The target is 7,8-dihydroneopterin aldolase from Alphaproteobacteria: MSDRIFLSNLCLYGFHGVMPEEKRLGQRFYIDLSCELDLAPAGQSDDYTRTVCYDALCQLAQEISDNGPFDLIETLGERIAQGILDRFALIRAVRVTVRKPSAPIRATLDHAGIEIRRQR

The starting design is a 92-residue minibinder: GGKIYSAKQLERAARQLGKDLMRMFLRVFDGLSEEEIEENTKDIDKYDWSYKIEIDEEGNVDIDIYILDDGNLYEYTFVLNFDADVFAEELR

Here is the predicted structure of the unmutated complex.
Amino acid sequence: MSDRIFLSNLCLYGFHGVMPEEKRLGQRFYIDLSCELDLAPAGQSDDYTRTVCYDALCQLAQEISDNGPFDLIETLGERIAQGILDRFALIRAVRVTVRKPSAPIRATLDHAGIEIRRQR
Amino acid sequence: GGKIYSAKQLERAARQLGKDLMRMFLRVFDGLSEEEIEENTKDIDKYDWSYKIEIDEEGNVDIDIYILDDGNLYEYTFVLNFDADVFAEELR
């Protein structure tokens, strides 16, 4: 099982957040995508139409973020996961990580975020 | 583009962004009302803060804001990336 196409650290500038300052100023959000599909048809035939384009995944994530803003990164992640499943019939499941490094947190850490997995 | 910012314009922008970051921290950490937040952010220099601004040749602006908690060595970074047009509007 579990051939995957993945993207790491996709940077999206967005205005997501509950605070007025976040909605006015915006900030960077970092997205990881891990998409489960059968890669054997594409690999065996050398046919790019039998897989999913990395750029198309990036563009969809950008579209969904631009169709915000959302209050919660949980919503951003949910919409990205559902959008991927809706647009790419070959993808059976997707794992989405959203990181929000500019969160006002009283701790020493690199970032905080959410990770979800959705499937057909 | 070819926009030139004076040191005073950049300092004013950095100070306003520092206030915005501190407002968010006071709201989250101290639970202050908006009136209390405004009073406590009139003078950002009462906090231990600093900034760094980088502008590329196209006029896009990266701003890092650092706030240090007195007696604790926490560093809070608020990274903003502005397209040139957005930053010009923020200065107005």

The site on the target includes a helical stretch (P20, E21, E22, R24, L25), strand residues Y13, Q27 and R28, and loop residues F15, M19 and G26, along with a loop running from S102 to T108. Every structure and outcome here is computed, with a model's assessment of the interface standing in for a laboratory measurement. Each step makes one or two swaps in the parent sequence, meaning the best design so far, and is compared with it.

## Step 1: V79D/E90Y

Is the V79D/E90Y variant predicted to bind more strongly than the parent sequence? No, about equally. Binder strand 3 gains a negative charge while helix 3 trades one for an aromatic ring. Neither design can be placed reliably on the target, and the parent stays.

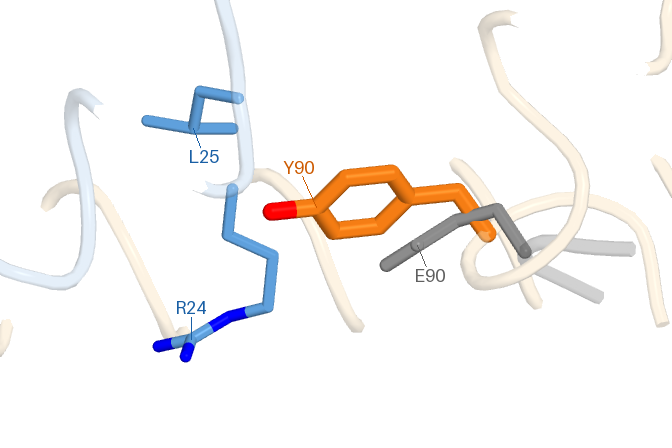
E90Y near target R24 and L25, with the old side chain gray, the new one orange and target residues blue. Here and below, any dashes link polar atoms that lie close in one sampled model; some don't hold up in repeat predictions, and the text doesn't count them.

## Step 2: D62E/Y76F

What does D62E/Y76F do to predicted affinity? It lowers it. The swaps lengthen an acid on binder strand 2 and remove a hydroxyl from strand 3. With no dependable binding arrangement to inspect, neither can be singled out, and both are dropped.

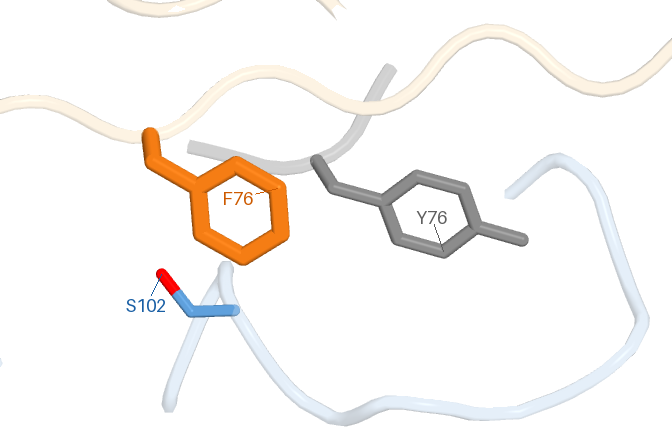
Y76F near target S102, with the old binder laid onto the new pose.

## Step 3: M24R/L80A

Does M24R/L80A bring about stronger binding in the model? No, binding weakens, so the parent stays. Binder helix 1 exchanges a hydrophobic side chain for a charged one, and a leucine in helix 3 shrinks to alanine. Either could cost nonpolar packing, but the binder's placement is too uncertain to tell.

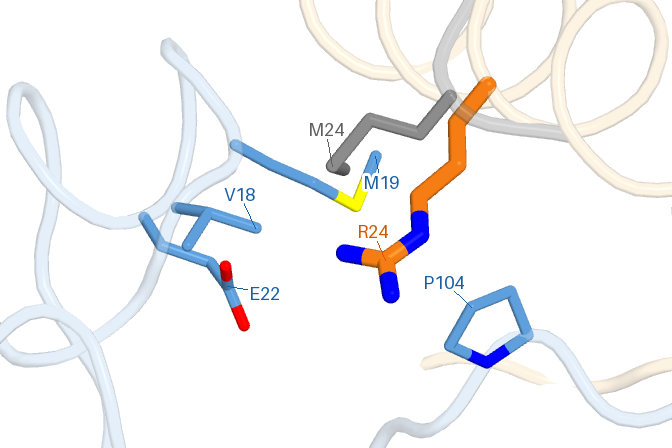
M24R near target V18, M19, E22 and P104, with the old binder laid onto the new pose.

## Step 4: F29L

Would F29L count as an affinity-maturing swap? No, it erodes predicted affinity and is set aside. Leucine keeps this helix 1 position hydrophobic, so the size or flat shape of phenylalanine may matter, although there are no trustworthy contacts to confirm it.

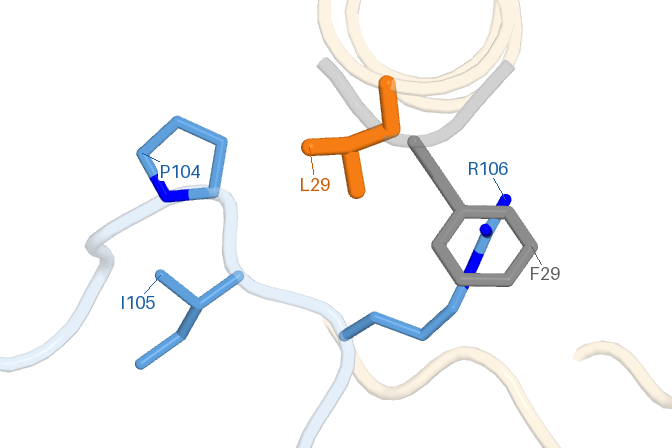
F29L beside target P104, I105 and R106.

## Step 5: F29D/L80Y

Is it true that F29D/L80Y would impair recognition of the target? Yes, the prediction is worse, and the parent stays. Binder helix 1 again loses its ring at position 29, this time for a short acid, while helix 3 takes on a bulky tyrosine. The docking remains unsettled, leaving the cause open.

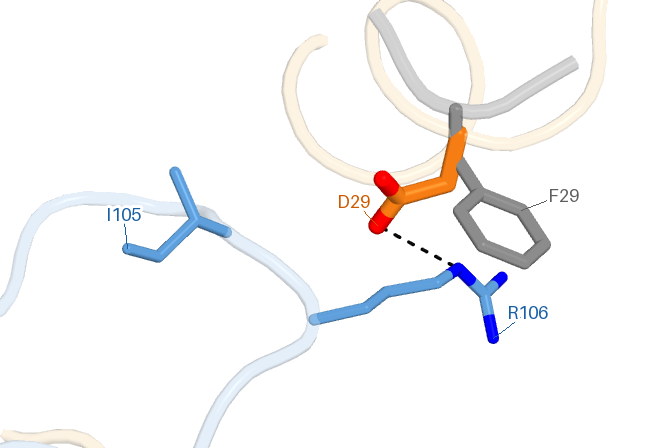
F29D beside target I105 and R106.

## Step 6: N81A

Is the N81A variant a stronger binder than the parent sequence? No, it is predicted to be weaker and is dropped. The swap removes an amide capable of hydrogen bonding from binder helix 3, but no reliable contacts explain the loss.

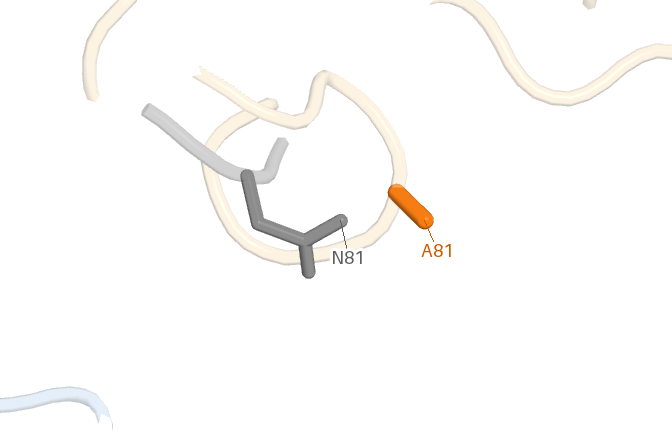
N81A, with the old binder laid onto the new pose and no target residue close enough to draw.

## Step 7: L17I/N72I

What does L17I/N72I do to computed affinity? It raises it, and the variant becomes the parent sequence. The binder now takes a well-defined position: I17 on helix 1 rests against target L25, and I72 on strand 3 lies against target R106 and A107.

Isoleucine favors strands more than asparagine does, and it can cover an alanine and the nonpolar stem of an arginine. That is a plausible benefit at position 72, but the swaps arrive together and the gain belongs to the pair.

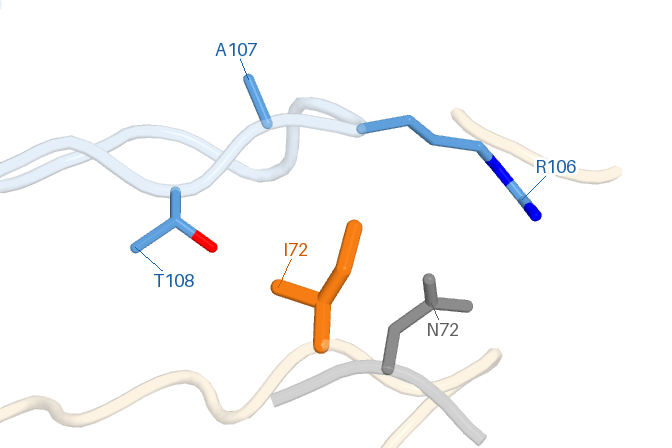
N72I near target R106, A107 and T108, with the old binder laid onto the new pose.

## Step 8: F87N/E90P

Does F87N/E90P bring about stronger binding? No, predicted binding weakens, and both swaps are dropped. In the parent, F87 on binder helix 3 sits against target L25, while E90 has no consistent partner on the target. The variant no longer docks reliably. Asparagine is a poor match for a leucine surface, and proline can disrupt a helix, so either could be responsible.

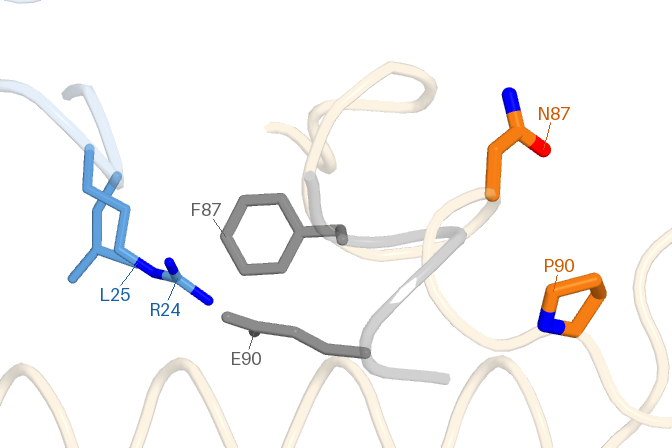
F87N/E90P near target R24 and L25, with the variant laid onto the earlier design's pose.

## Step 9: F78V

Would F78V be considered affinity-maturing? Yes, predicted affinity rises by a large margin, and the swap joins the parent sequence. This strand 3 position touches target L25 both before and after, so the visible differences lie elsewhere.

Binder L21 now reaches target L25, binder R27 meets target M19, and the backbone of binder L73 hydrogen-bonds to target T108. Binder D20 stops packing against target E21 and L25, and binder R23 loses its salt bridge to target E21. The smaller, strand-friendly valine probably lets the binder settle in a way the ring prevents.

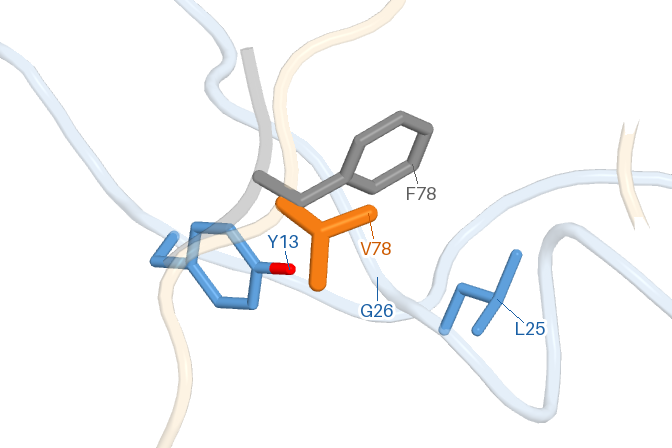
F78V beside target Y13, L25 and G26.

## Step 10: I72L/V79D

Would I72L/V79D impair recognition? No, predicted recognition stays steady, and the parent is kept. On binder strand 3, L72 covers target R106 and A107 as isoleucine does. D79 retains the packing and backbone hydrogen bond with target Y13 and adds a salt bridge to target R28. Target L25 gains binder Y76 and D83 as partners but loses V78. The extra salt bridge brings no evident net benefit, perhaps because pairing charges costs them some hydration.

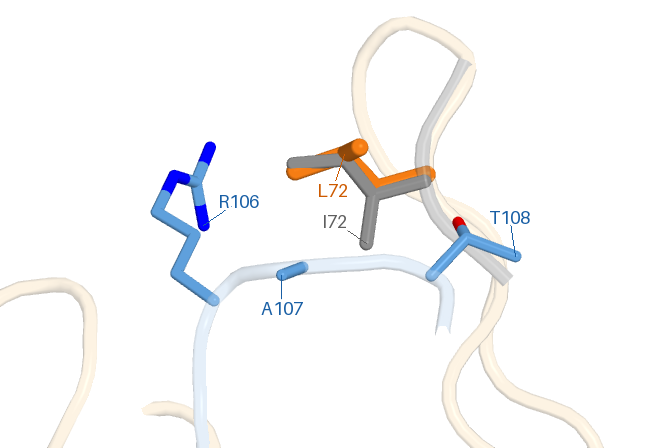
I72L beside target R106, A107 and T108.

## Step 11: F29E/I72E

Is the F29E/I72E variant a stronger binder? No, it is predicted to be far weaker, and the parent stays. Binder F29, on helix 1, covers target P104, I105 and R106; glutamate loses P104, though it hydrogen-bonds to the R106 backbone. On strand 3, E72 gives up packing against target R106 and A107 for a hydrogen bond to T108.

The contacts that binder L21, R27 and L73 gain in step 9 also disappear, while others form at binder D20 and Y74. This target loop seems to prefer nonpolar cover to new hydrogen bonds, although the two swaps cannot be weighed separately.

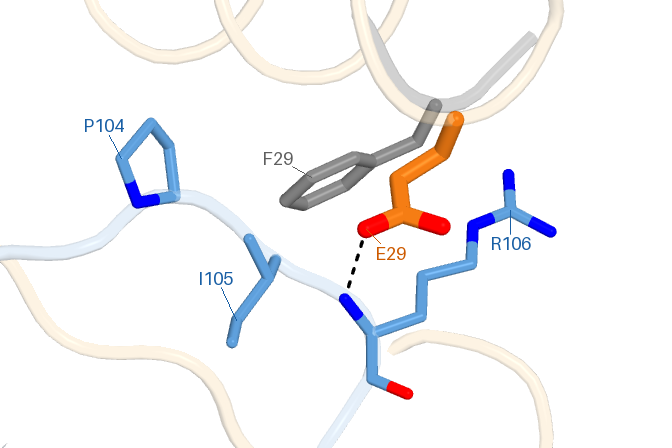
F29E beside target P104, I105 and R106.

## Step 12: G18V/V86Q

What does G18V/V86Q do to expected affinity? It lowers it, so neither swap is kept. V86 on binder helix 3 leans on target R24, a contact the more polar glutamine fails to hold, and the bond from binder L73 to target T108 is lost too. Position 18 on helix 1 makes no lasting target contact either way, but added bulk there could disturb the binder's own fold.

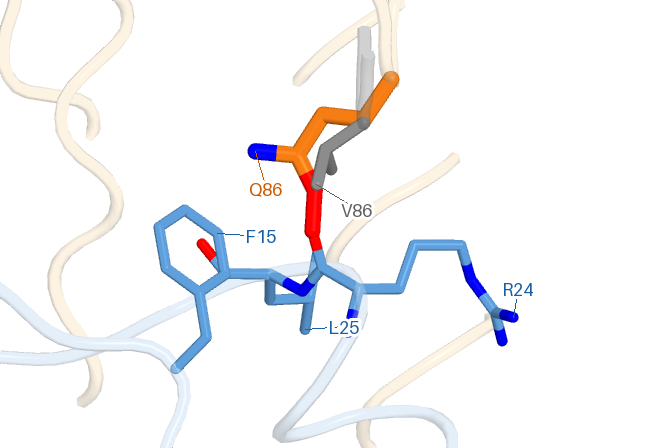
V86Q near target F15, R24 and L25.

## Step 13: D20S/L21Y

Does D20S/L21Y strengthen binding? No, modelled binding weakens sharply, and the parent stays. On binder helix 1, D20 forms a salt bridge with target R24 and L21 nestles against target L25. The variant has no reliable placement at all. Serine cannot supply the charge and tyrosine may be too bulky for the leucine's spot, so either or both could unseat the helix.

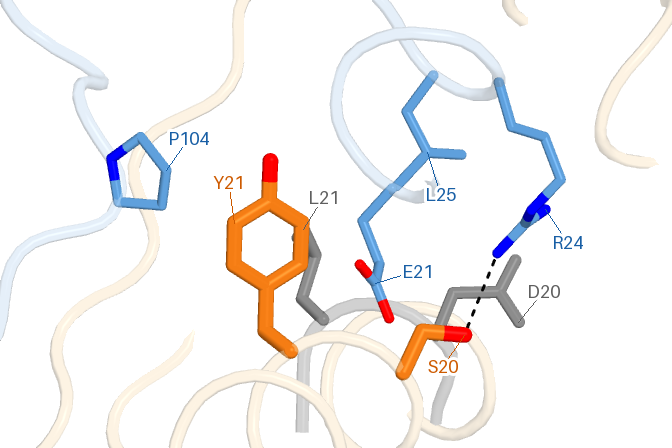
D20S/L21Y near target E21, R24, L25 and P104.

## Step 14: D62A

Would D62A mature affinity? No, predicted affinity stays flat, and the parent keeps its aspartate. D62 on binder strand 2 forms a salt bridge with target R28, whereas alanine only grazes that arginine. Since this swap comes alone, it suggests that the bridge contributes little on balance.

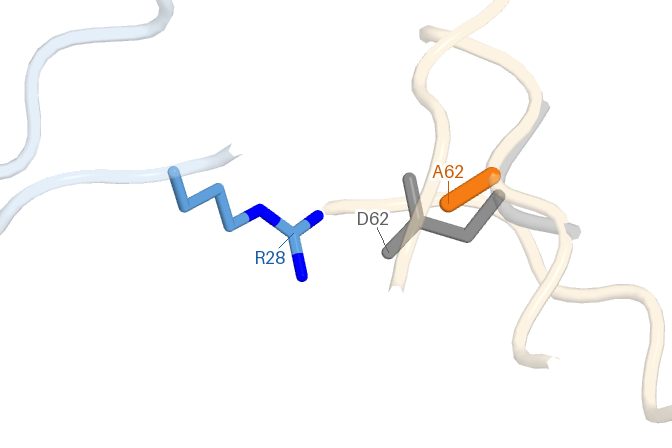
D62A beside target R28.

## Step 15: G71Y

Is it true that G71Y would impair recognition? No, it holds steady in the model, and the parent is unchanged. This binder loop position just brushes target T108 as either glycine or tyrosine, so the ring apparently finds nothing useful to cover. Binder V86 loses its contact with target R24 without a clear penalty, which cautions against blaming step 12 on that contact alone.

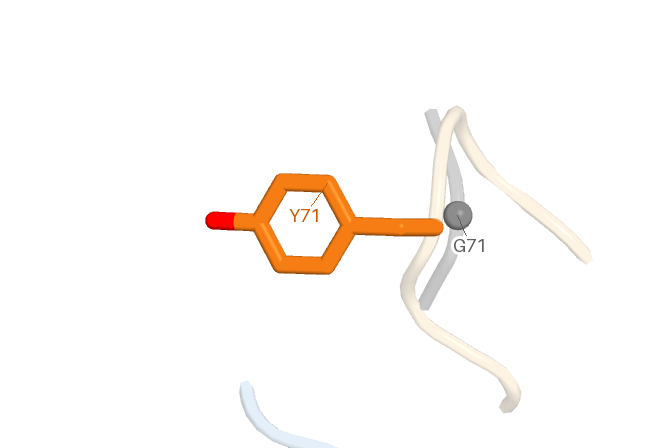
G71Y, with no target residue close enough to draw.

## Step 16: D30Y/T77R

Is the D30Y/T77R variant a stronger binder than the parent sequence? No, it is computed to be much weaker and is dropped. Position 30 on binder helix 1 only skims target R106 before and after. T77 on strand 3 lies lightly against target Y13, G26, Q27, R28 and S102, and arginine there brings a positive charge close to R28. Binder Y74 also loses its packing against target S102. Repulsion is a likely cause, though T77R is not tested alone.

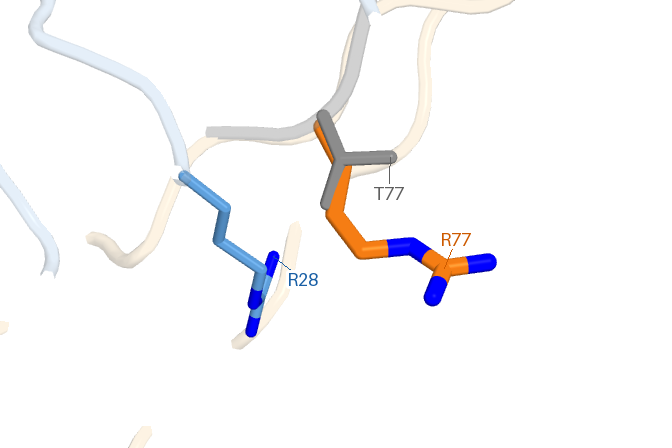
T77R beside target R28.

## Step 17: M24W/V28T

What does M24W/V28T do to predicted affinity? It lowers it greatly, and the parent stays. On binder helix 1, W24 keeps methionine's contacts with target M19 and E21 and adds P104, while T28 nearly loses valine's hold on M19. Binder R27 also leaves M19, and binder Y74 trades its packing and hydrogen bond at target S102 for contact with R106. The large indole may displace its neighbors, and threonine's hydroxyl may suit the target's methionine poorly.

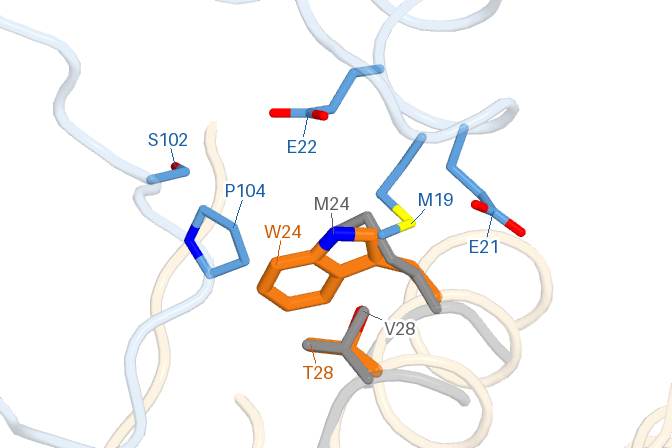
M24W/V28T near target M19, E21, E22, S102 and P104.

## Step 18: F82A/D83I

Does F82A/D83I bring about stronger binding? Yes, stronger binding is predicted, and both swaps enter the parent sequence. Neither of the old helix 3 residues holds a consistent target contact. Now A82 meets target Y13, and I83 lies against target F15 and L25, although binder R27 lets go of target M19.

Isoleucine suits that hydrophobic patch better than an acid, and removing the adjacent ring may let the helix approach. The credit goes to the two together.

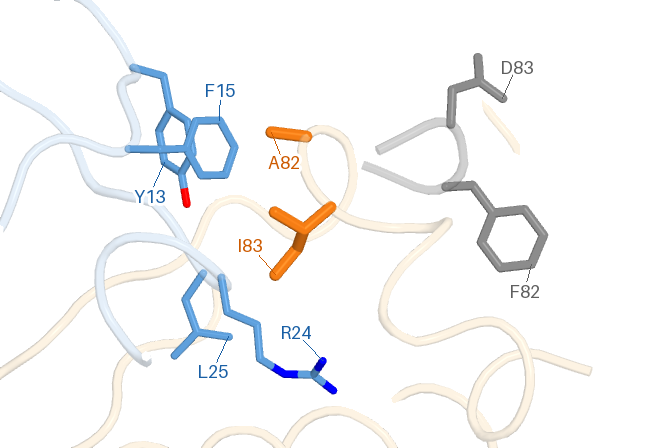
F82A/D83I near target Y13, F15, R24 and L25, with the old binder laid onto the new pose.

## Step 19: I72L/V79D

Would I72L/V79D mature affinity in this new parent sequence? No, computed affinity again stays flat, and the swaps are left out. Binder L72 keeps target R106 but loses A107. Binder D79 preserves the packing and backbone hydrogen bond with target Y13, this time without a salt bridge. A backbone bond needs no particular side chain, which may explain the tolerance.

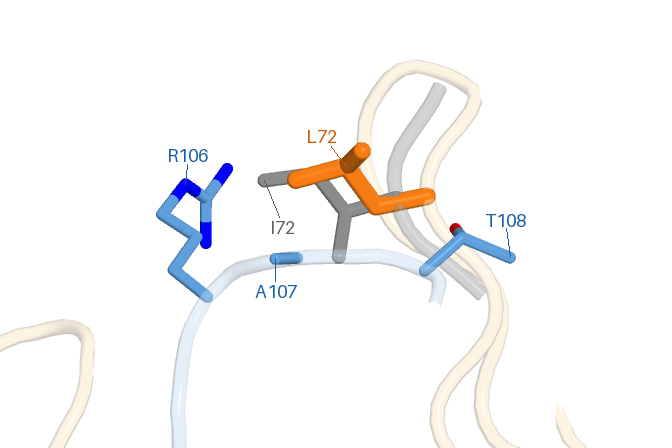
I72L beside target R106, A107 and T108.

## What this target wants

The best design carries L17I/N72I/F78V/F82A/D83I and is predicted to bind far better than the start: GGKIYSAKQLERAARQIGKDLMRMFLRVFDGLSEEEIEENTKDIDKYDWSYKIEIDEEGNVDIDIYILDDGILYEYTVVLNAIADVFAEELR

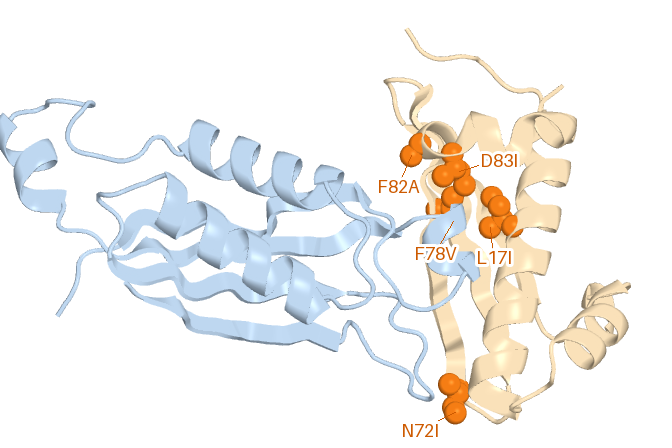
The whole final complex, with the target pale blue, the binder pale orange and side chains that differ from the start as orange spheres.

The predictions favor a hydrophobic cluster around target L25, built from binder I17, L21, Y76, V78, I83 and F87 and extended toward target F15 and Y13 by I83 and A82. Fit appears to matter more than bulk, since valine does far better than phenylalanine at 78. They also favor nonpolar cover for target M19 and the P104 to A107 stretch, supplied by binder M24, V28, F29 and an isoleucine or leucine at 72.

Binder strand 3 adds backbone hydrogen bonds from L73, E75 and V79 to target T108, S102 and Y13, respectively, while its Y74 and Y76 bond to the target backbone. Among the salt bridges, binder D20 with target R24 is prudent to keep, binder R27 with target E21 is untested, and binder D62 with target R28 looks dispensable.

The predictions disfavor variants that put charged or polar residues on the nonpolar contacts, large rings at binder positions 21 or 24, or a positive charge at 77 facing target R28. Those warnings all come from paired swaps, so each marks a likely risk whose individual cost is unknown.